# Mutating a minibinder against an archaeal flavodoxin

The target was a flavodoxin from a Candidatus Bathyarchaeota archaeon, possibly one domain of the full protein. Its binding site combined an exposed hydrophobic helix with neighboring loops and several basic side chains. All structures and binding effects described here were computed from modelled interfaces, and none was measured.

Target sequence: MKTLIIYYTRTGNTKFIAESIASELGADTEEVIDLKNRQGRLAFLPAGKDATQGKETEIPQTKRTPTEYDLIIIAQPVWAGSPTPAIRTYLNKTDLSGKKVALFFSDAGLGKAVEKTKALIPNSTFVAELALSAKACKNKEEAQKKLVEWSNTLKTV

Starting binder, 65 residues: LDFLRALMESGLSPEDMRVLYRYAQGGDDSDDDEDFEAFDRILGRMPEETRVRILDAAQEFAKRN

Computed backbone of the complex, before any changes:
């Protein structure tokens, strides 16, 4: 099973997660970069508003071609109960029809983020989802243990 | 003004209102994903219109303080 991990990270937590899953599965990774500045104190306010309003953002062209893969993993934080603008933009530009899709969230305050992310990926088969709290994502040993377990479940989807 | 009214109309517990209010006051807190998650836990349970109203009011409040 050939696997691609598409991820967005603001502070690097989701990058660590994506790299850990990729090591367990032998998967390729692709980082979706948000060209809008999302760093700094009070960054939640504009970021959460953009995400809530379903706004897109500017992202660079990605290098990996999803058609070459069997399983696609989408990994991102949650902002105000919504998918991030970077991942929304990627999914709106990318056809994942007919693919198996797993969802990872580096934030346990999901709200309706799972449902909203699935709505961005029509005609796919959702095979798994996992959310880890921000604290858990920062605890490397704890996160690694859960990610190995979850990655093993993905080997048989 | 508008921020405090939006918080009071939201149905939030006093503790959750304090978390949001302190964040918007713009202290010297570091940029931390745990702060984002606290807001996601609180705001993610609200209707989207209420969520946007609170975030708008917080932005205006932070600009003035």
């Amino acid at each position: 099973m050939k696997t691609l991990i598409i991820y967005y990270t603001r502070t690097g937590n989701t990058k660590f997660i994506a790299e850990s899953i990729a090591s367990e599965l032998g998967a390729d990774t692709e980082e979706v970069i948000d060209l809008k500045n999302r760093q700094g104190r009070l960054a939640f306010l504009p970021a959460g508003k953009d995400a809530t309003q379903g706004k897109e953002t500017e992202i660079p062209q990605t290098k990996r071609t999803p058609t070459e893969y069997d399983l696609i993993i989408i990994a991102q934080p949650v902002w105000a109960g919504s998918p991030t603008p970077a991942i929304r933009t990627y999914l709106n530009k990318t056809d994942l029809s007919g693919k198996k899709v797993a969802l990872f969230f580096s934030d346990a305050g999901l709200g309706k983020a799972v449902e909203k992310t699935k709505a961005l990926i029509p005609n796919s088969t959702f095979v798994a989802e996992l959310a880890l709290s921000a604290k858990a994502c920062k605890n490397k040993e704890e996160a690694q243990k859960k990610l190995v377990e979850w990655s093993n479940t993905l080997k048989t989807v | 003004l508008d921020f405090l009214r939006a918080l009071m109309e939201s149905g939030l517990s006093p503790e959750d209102m304090r978390v949001l209010y302190r964040y918007a006051q713009g202290g010297d807190d570091s940029d931390d994903d745990e702060d984002f998650e606290a807001f996601d836990r609180i705001l993610g349970r609200m209707p989207e219109e209420t969520r946007v109203r609170i975030l708008d009011a917080a932005q205006e409040f932070a600009k003035r303080n």

In the starting model, the binder's second and fourth helices lay against the target's helix around F44 and L45. Its third helix crossed the target's V78–A80 loop, and an acidic stretch faced target R10 and K138. Each variant was built on the best design so far, called the template, and compared with it.

## R51P

Binder R51, in the fourth helix, rested against target T52 and A80 and hydrogen-bonded to the A80 backbone, close to the like-charged K116. With proline there, the complex was predicted to form far less readily, and the template was kept.

No reliable binding pose emerged. Proline cannot supply that hydrogen bond and probably distorted the helix as well.

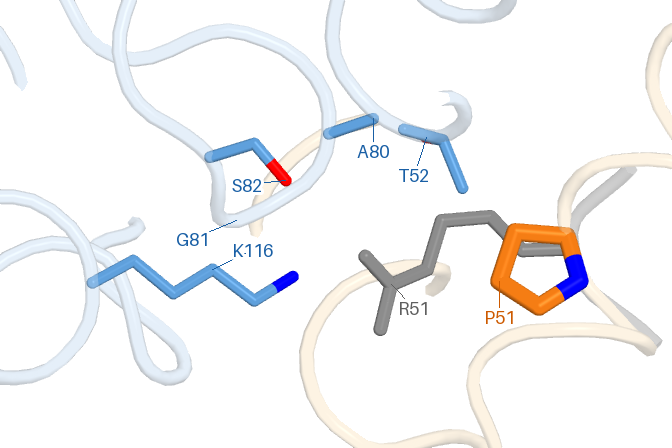
R51P near target T52, A80 and K116, with the old side chain in gray, the new one in orange and target residues in blue. Throughout, dashed lines are the polar contacts of just the one model drawn; the text follows the consensus of the predictions, so the two can differ.

## Y23K, D29Q, F36L and A58R

Binder Y23 contacted target L42, F44 and L45, while D29 only grazed target R41. Binder F36 lay against target R10, A43, F44 and W79, and A58 against L45. With all four mutated, predicted binding went down sharply, and the set was dropped.

The model gave no dependable arrangement. Placing charges beside a hydrophobic patch may have hurt, but no single mutation could be blamed.

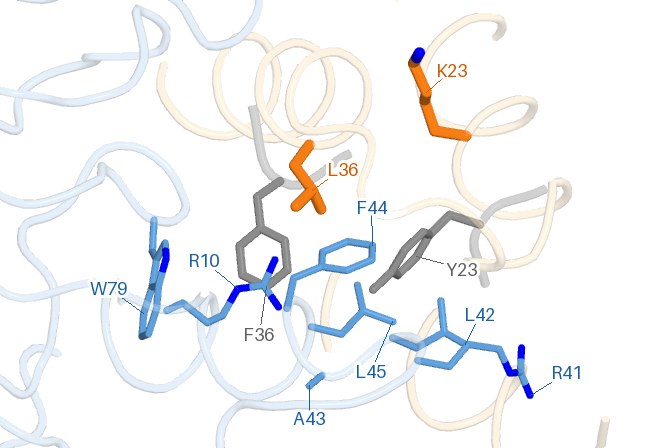
F36L and Y23K with target R10, L42, F44, L45 and W79.

## Q59M

Binder Q59, in the fourth helix, touched target L45 and P46. The methionine mutant looked like a wash in the predictions and was not adopted.

M59 kept those neighbors and reached target K49, suggesting that a little more nonpolar contact at this edge was worth little.

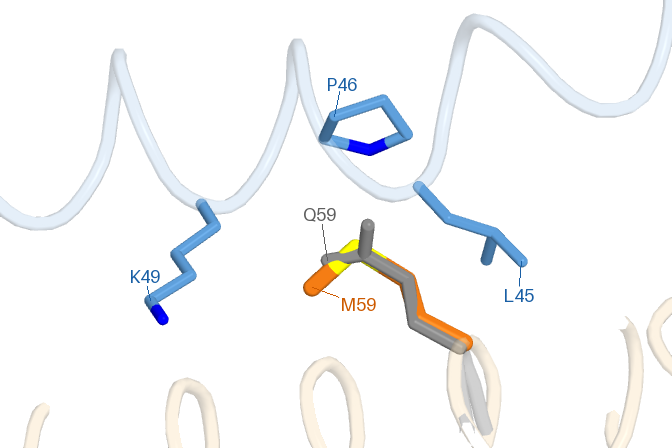
Q59M beside target L45, P46 and K49.

## E37D

Binder E37, in the third helix, contacted target D107, A108, S133 and A134 and hydrogen-bonded to the A134 backbone. For aspartate, the predicted verdict was neutral, so glutamate stayed.

The shorter side chain lost A108 and S133 but kept the hydrogen bond, which may have mattered more. It remained near the negative charge of D107.

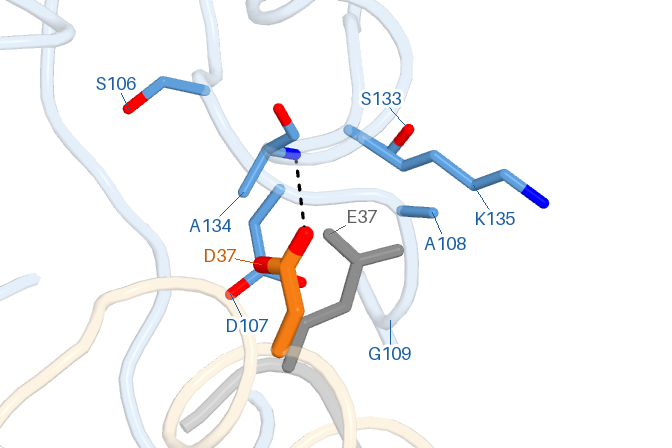
E37D among target D107, A108, S133 and A134.

## D40S

Binder D40, in the third helix, sat against target V78, W79 and G109, hydrogen-bonding to the A80 backbone near acidic D107. With serine, the complex was expected to form more readily, and this variant became the template.

S40 hydrogen-bonded to the backbones of target V78 and A80 and touched F44, while binder R41 settled against target G109. A small hydroxyl probably satisfied the loop without the cost of burying a charge near another acid.

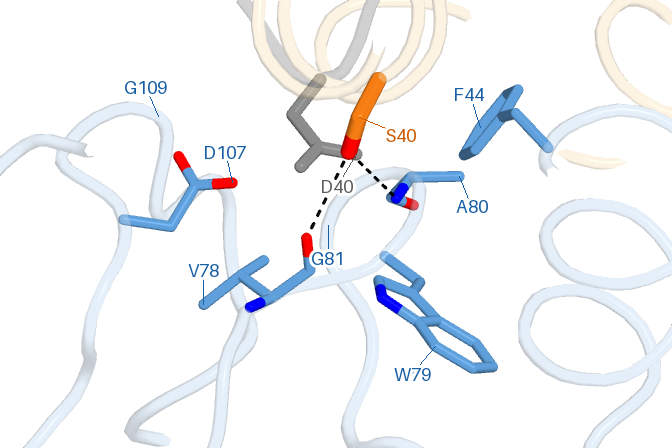
D40S with target F44, V78, A80 and D107.

## Q59L

In the new template, binder Q59 touched only target L45. With leucine, computed binding stayed put, and the mutation was left behind.

L59 made the same contact, while binder R41 lost target G109. Again, a more hydrophobic residue seemed to offer nothing here.

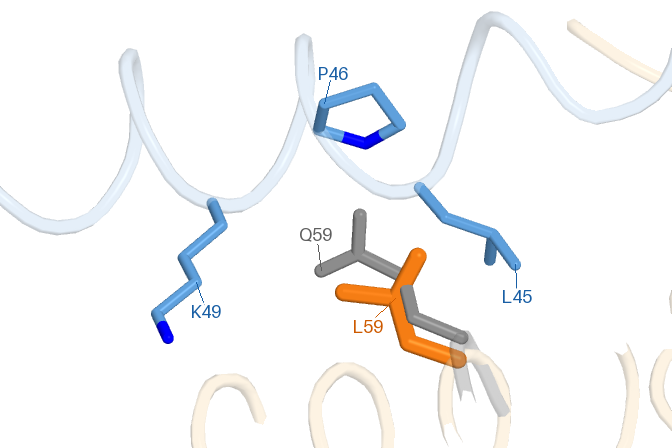
Q59L near target L45, P46 and K49.

## F36V

Binder F36, in the third helix, lay among target R10, A43, F44 and W79. The valine mutant looked like a large improvement in the model and became the template.

V36 touched only target F44. Elsewhere, binder D35 gained a salt bridge to target R41, E34 met A134 and L43 met A80, although some packing on target L42 and F44 was lost. The bulky ring may have kept the helix from seating well, which would explain how a residue with fewer contacts could do better.

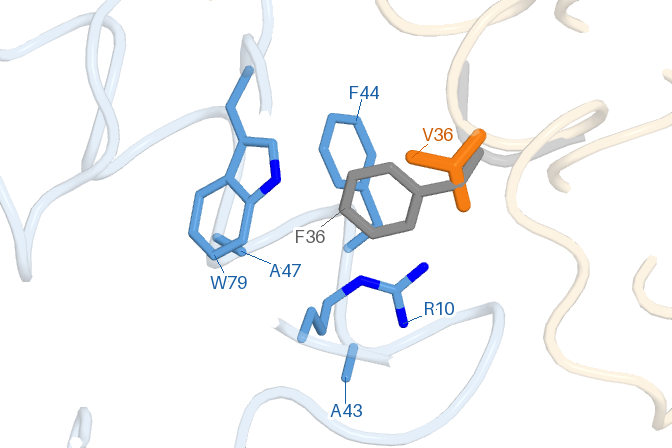
F36V with target R10, A43, F44 and W79.

## G44A

Binder G44, in the third helix, only skimmed target A80, G81 and G111. The computed verdict on alanine was neutral, and the template was unchanged.

A44 also brushed target G109. Alanine generally suits helices better than glycine, but its methyl group apparently found too little to press against.

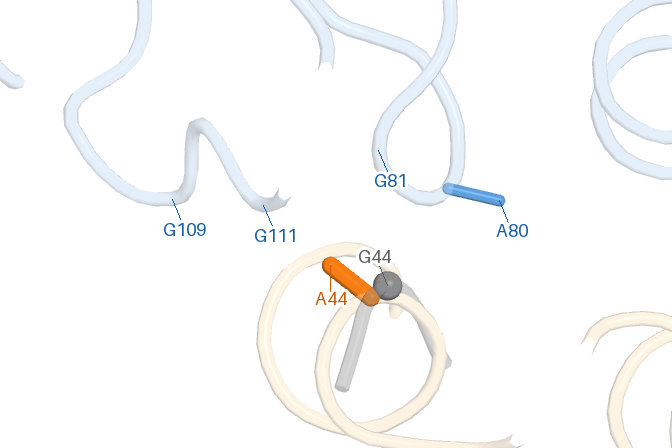
G44A near target A80, G81, G109 and G111.

## Y23L

Binder Y23, in the second helix, now hydrogen-bonded with target R41 and lay against R41, F44 and L45. With leucine, the complex was predicted to form much less readily, so tyrosine was retained.

L23 made only glancing contacts and lost the hydrogen bonds, while binder R22 came close to the like-charged target R41. Leucine probably lacked the reach and flat face needed to cover this patch.

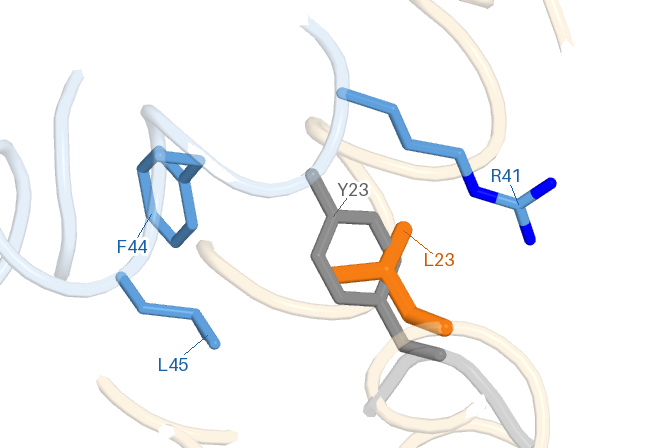
Y23L facing target R41, F44 and L45.

## E37P

Binder E37 now hydrogen-bonded to the backbones of target A108 and A134. With proline, predicted binding dropped steeply, and the variant was discarded.

P37 had no stable contact with the target, and the salt bridges from binder D31 to target R10 and from D32 to K138 disappeared. Proline likely disturbed the helix and displaced the acidic stretch before it.

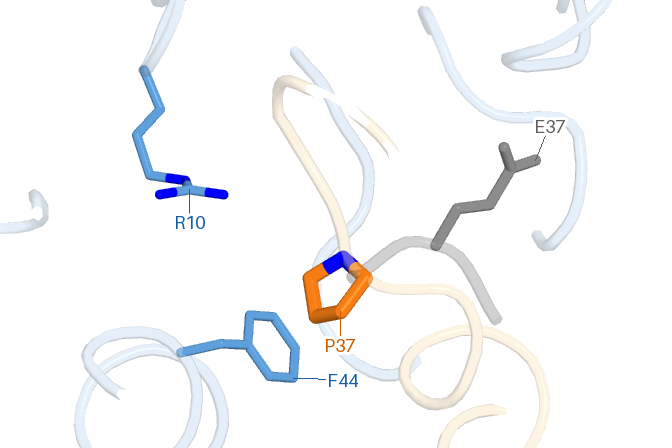
E37P with target R10 and F44, showing the old binder laid onto the new pose.

## D31L

Binder D31, in the loop before the third helix, formed a salt bridge with target R10 and hydrogen-bonded to the target's G40 backbone. The leucine mutant looked like a big step backward in the predictions and was rejected.

L31 touched target G40 and R41 and made a backbone hydrogen bond to R10, but the salt bridge was gone, as was binder D35's bridge to target R41. The carboxylate had probably anchored the whole loop.

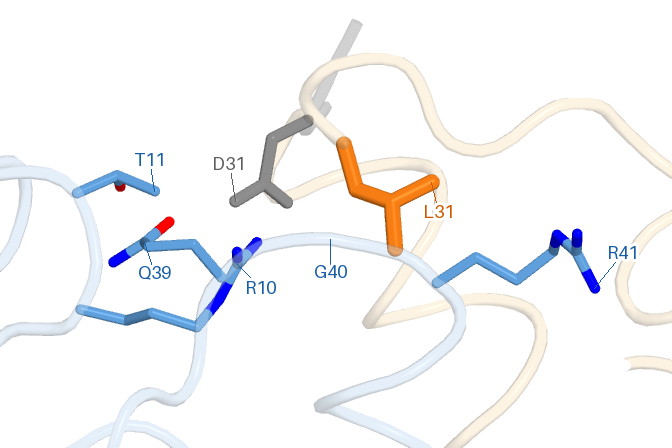
D31L beside target R10, G40 and R41.

## E34Y

Binder E34, early in the third helix, contacted target A134 and K135 and formed a salt bridge with K138. The predicted verdict on tyrosine was unfavorable, and glutamate remained.

Y34 touched only K135, and binder D32 also lost its bridge to K138. This lysine-rich corner seemed to prefer a negative charge to a ring.

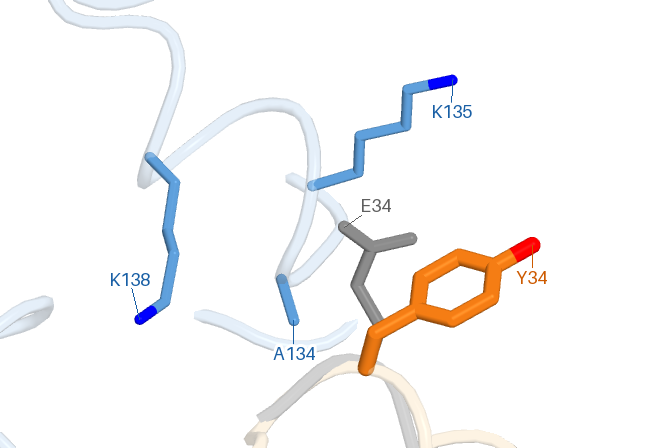
E34Y with target A134, K135 and K138.

## Y23F

Binder Y23 covered target R41, F44 and L45 and offered its hydroxyl to the R41 backbone. With phenylalanine, the complex was expected to form about as readily, and the template stood.

F23 lost the hydroxyl's bond but preserved the packing and its own backbone hydrogen bond to target R41. Together with Y23L, this suggested that the aromatic ring was the important part.

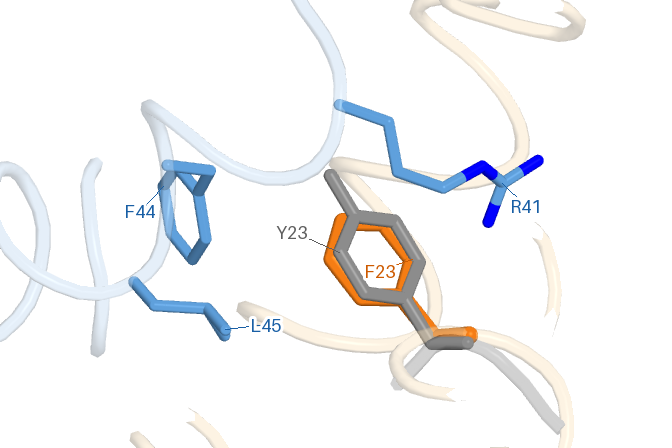
Y23F against target R41, F44 and L45.

## D35E

Binder D35, in the third helix, formed a salt bridge with target R41. With glutamate, modelled binding held steady, and the mutation was not taken forward.

The bridge survived, presumably because the flexible arginine could accommodate either length.

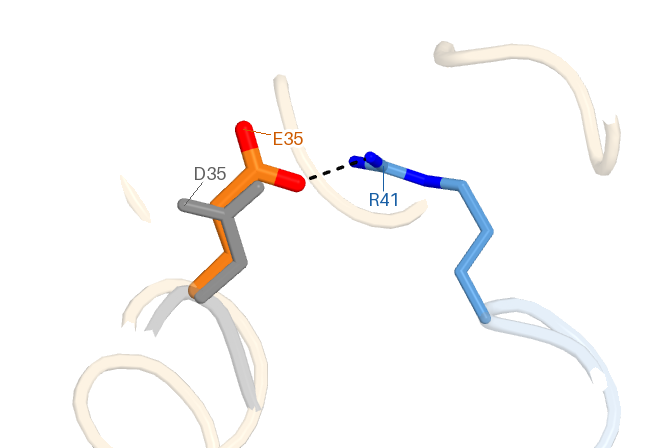
D35E with target R41.

## Q59E

Binder Q59 rested on target L45 and P46 in this template. The glutamate mutant was predicted to be a wash, so glutamine stayed.

E59 touched only L45 and formed no salt bridge with nearby target K49. The position appeared largely indifferent to chemistry.

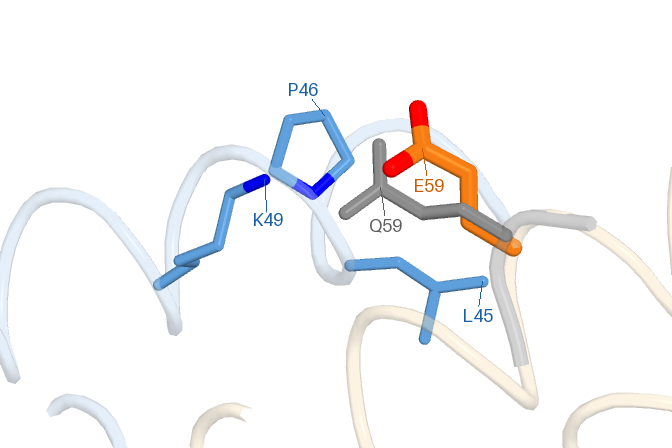
Q59E near target L45, P46 and K49.

## S40G

Binder S40 touched target F44 and hydrogen-bonded to the V78 and A80 backbones. For glycine, the computed verdict was unfavorable, and serine was kept.

Glycine lost those bonds and merely grazed target A80 and G81, while binder F39 lost contact with target F44. Serine's advantage therefore seemed to involve its hydroxyl as well as its small size, though glycine may also have loosened the helix.

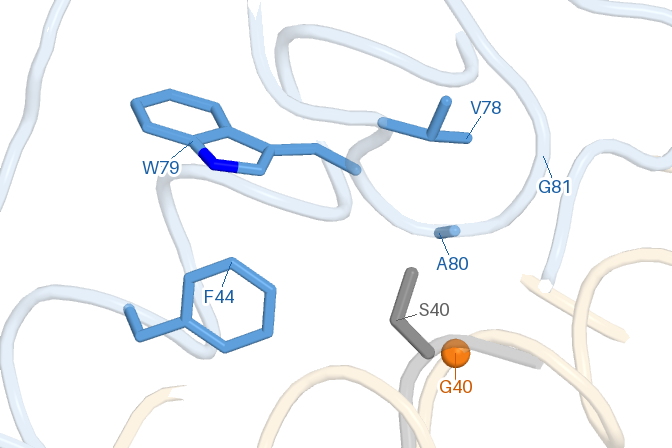
S40G with target F44, V78, A80 and G81.

## E48V

Binder E48, in the fourth helix, touched target T52 and formed a salt bridge with K116. With valine, the complex was predicted to form just as readily, and the template was retained.

V48 kept the T52 contact without the bridge, implying that this ion pair contributed little.

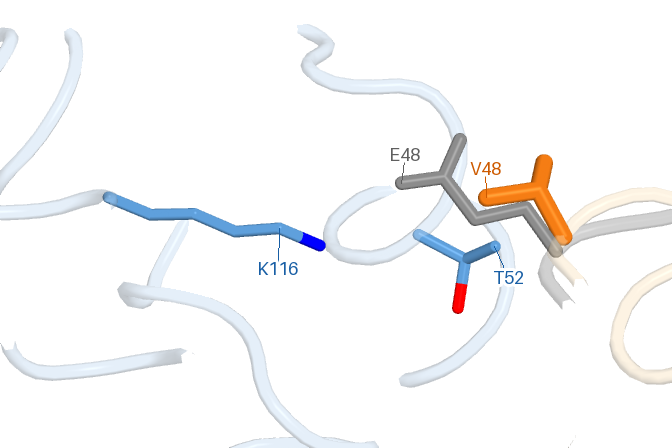
E48V with target T52 and K116.

## D31E, E37Q, R51L and A58Y

Binder D31 paired with target R10, E37 hydrogen-bonded to A108 and A134, R51 bonded to A80, and A58 touched L45. When all four changed, predicted binding fell drastically, and none was carried forward.

No credible pose was found. Disturbing several polar anchors while adding bulk beside target L45 may have been too much, but the individual effects could not be separated.

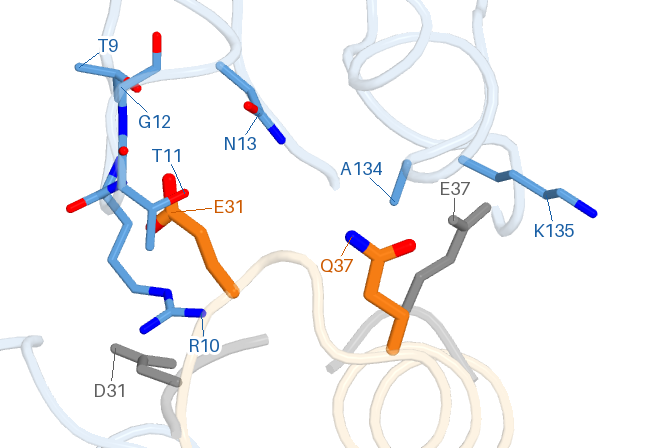
D31E and E37Q near target R10, T11, N13 and A134, with the variant laid onto the earlier design's pose.

## R41S, G44A, L55F and R64Q

Binder R41 touched target G109, G44 skimmed the A80 loop, L55 lay on L45, G48 and K49, and R64 had no lasting contact. The combined mutant looked like an improvement in the model and became the template.

Binder F55 kept leucine's partners and added target F44 and A80, while A44 also packed against A80. Binder S41 only brushed G109, Q64 stayed clear of the target, and E48 lost its bridge to K116. The larger ring plausibly filled space between the target's helix and loop, but it was never tested separately, and G44A alone had been neutral.

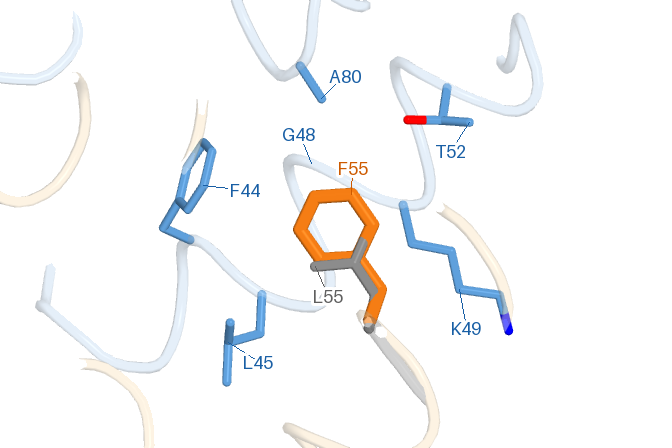
L55F among target F44, L45, G48, K49 and A80.

## The resulting design

The best design carried F36V, D40S, R41S, G44A, L55F and R64Q. It was predicted to bind far better than the starting binder, with a confidently modelled interface.

Final sequence: LDFLRALMESGLSPEDMRVLYRYAQGGDDSDDDEDVEAFSSILARMPEETRVRIFDAAQEFAKQN

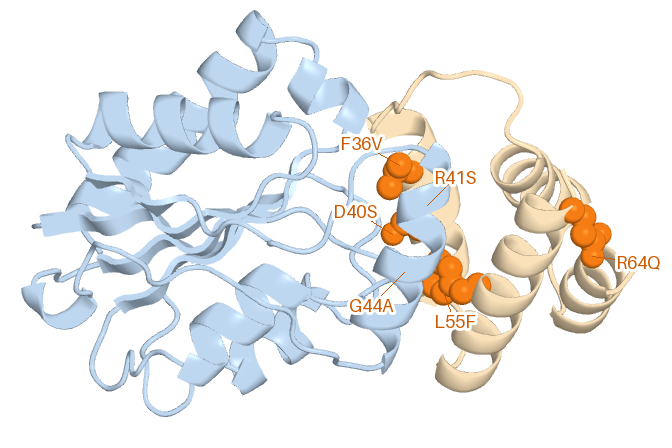
The whole final complex, with the target in pale blue, the binder in pale orange and side chains that differ from the start as orange spheres.

## What this target wants

The predictions favored covering target F44 and L45 with an aromatic residue at binder position 23 and a compact valine at 36. Phenylalanine at 55 joined this cluster, though its support came only from a combined variant. At binder position 40, they favored serine, small and able to hydrogen-bond to the target's V78–A80 backbone.

They also favored acids facing the target's basic residues: binder D31 toward R10 and E34 toward K138. Either acid served at binder position 35, opposite target R41, and at 37, beside the A134 backbone. Binder positions 48 and 59 tolerated the substitutions tried.

The changes to avoid, by these predictions, were proline at binder positions 37 and 51, leucine at 23, phenylalanine at 36, aspartate or glycine at 40, and hydrophobic replacements for the acids at 31 and 34.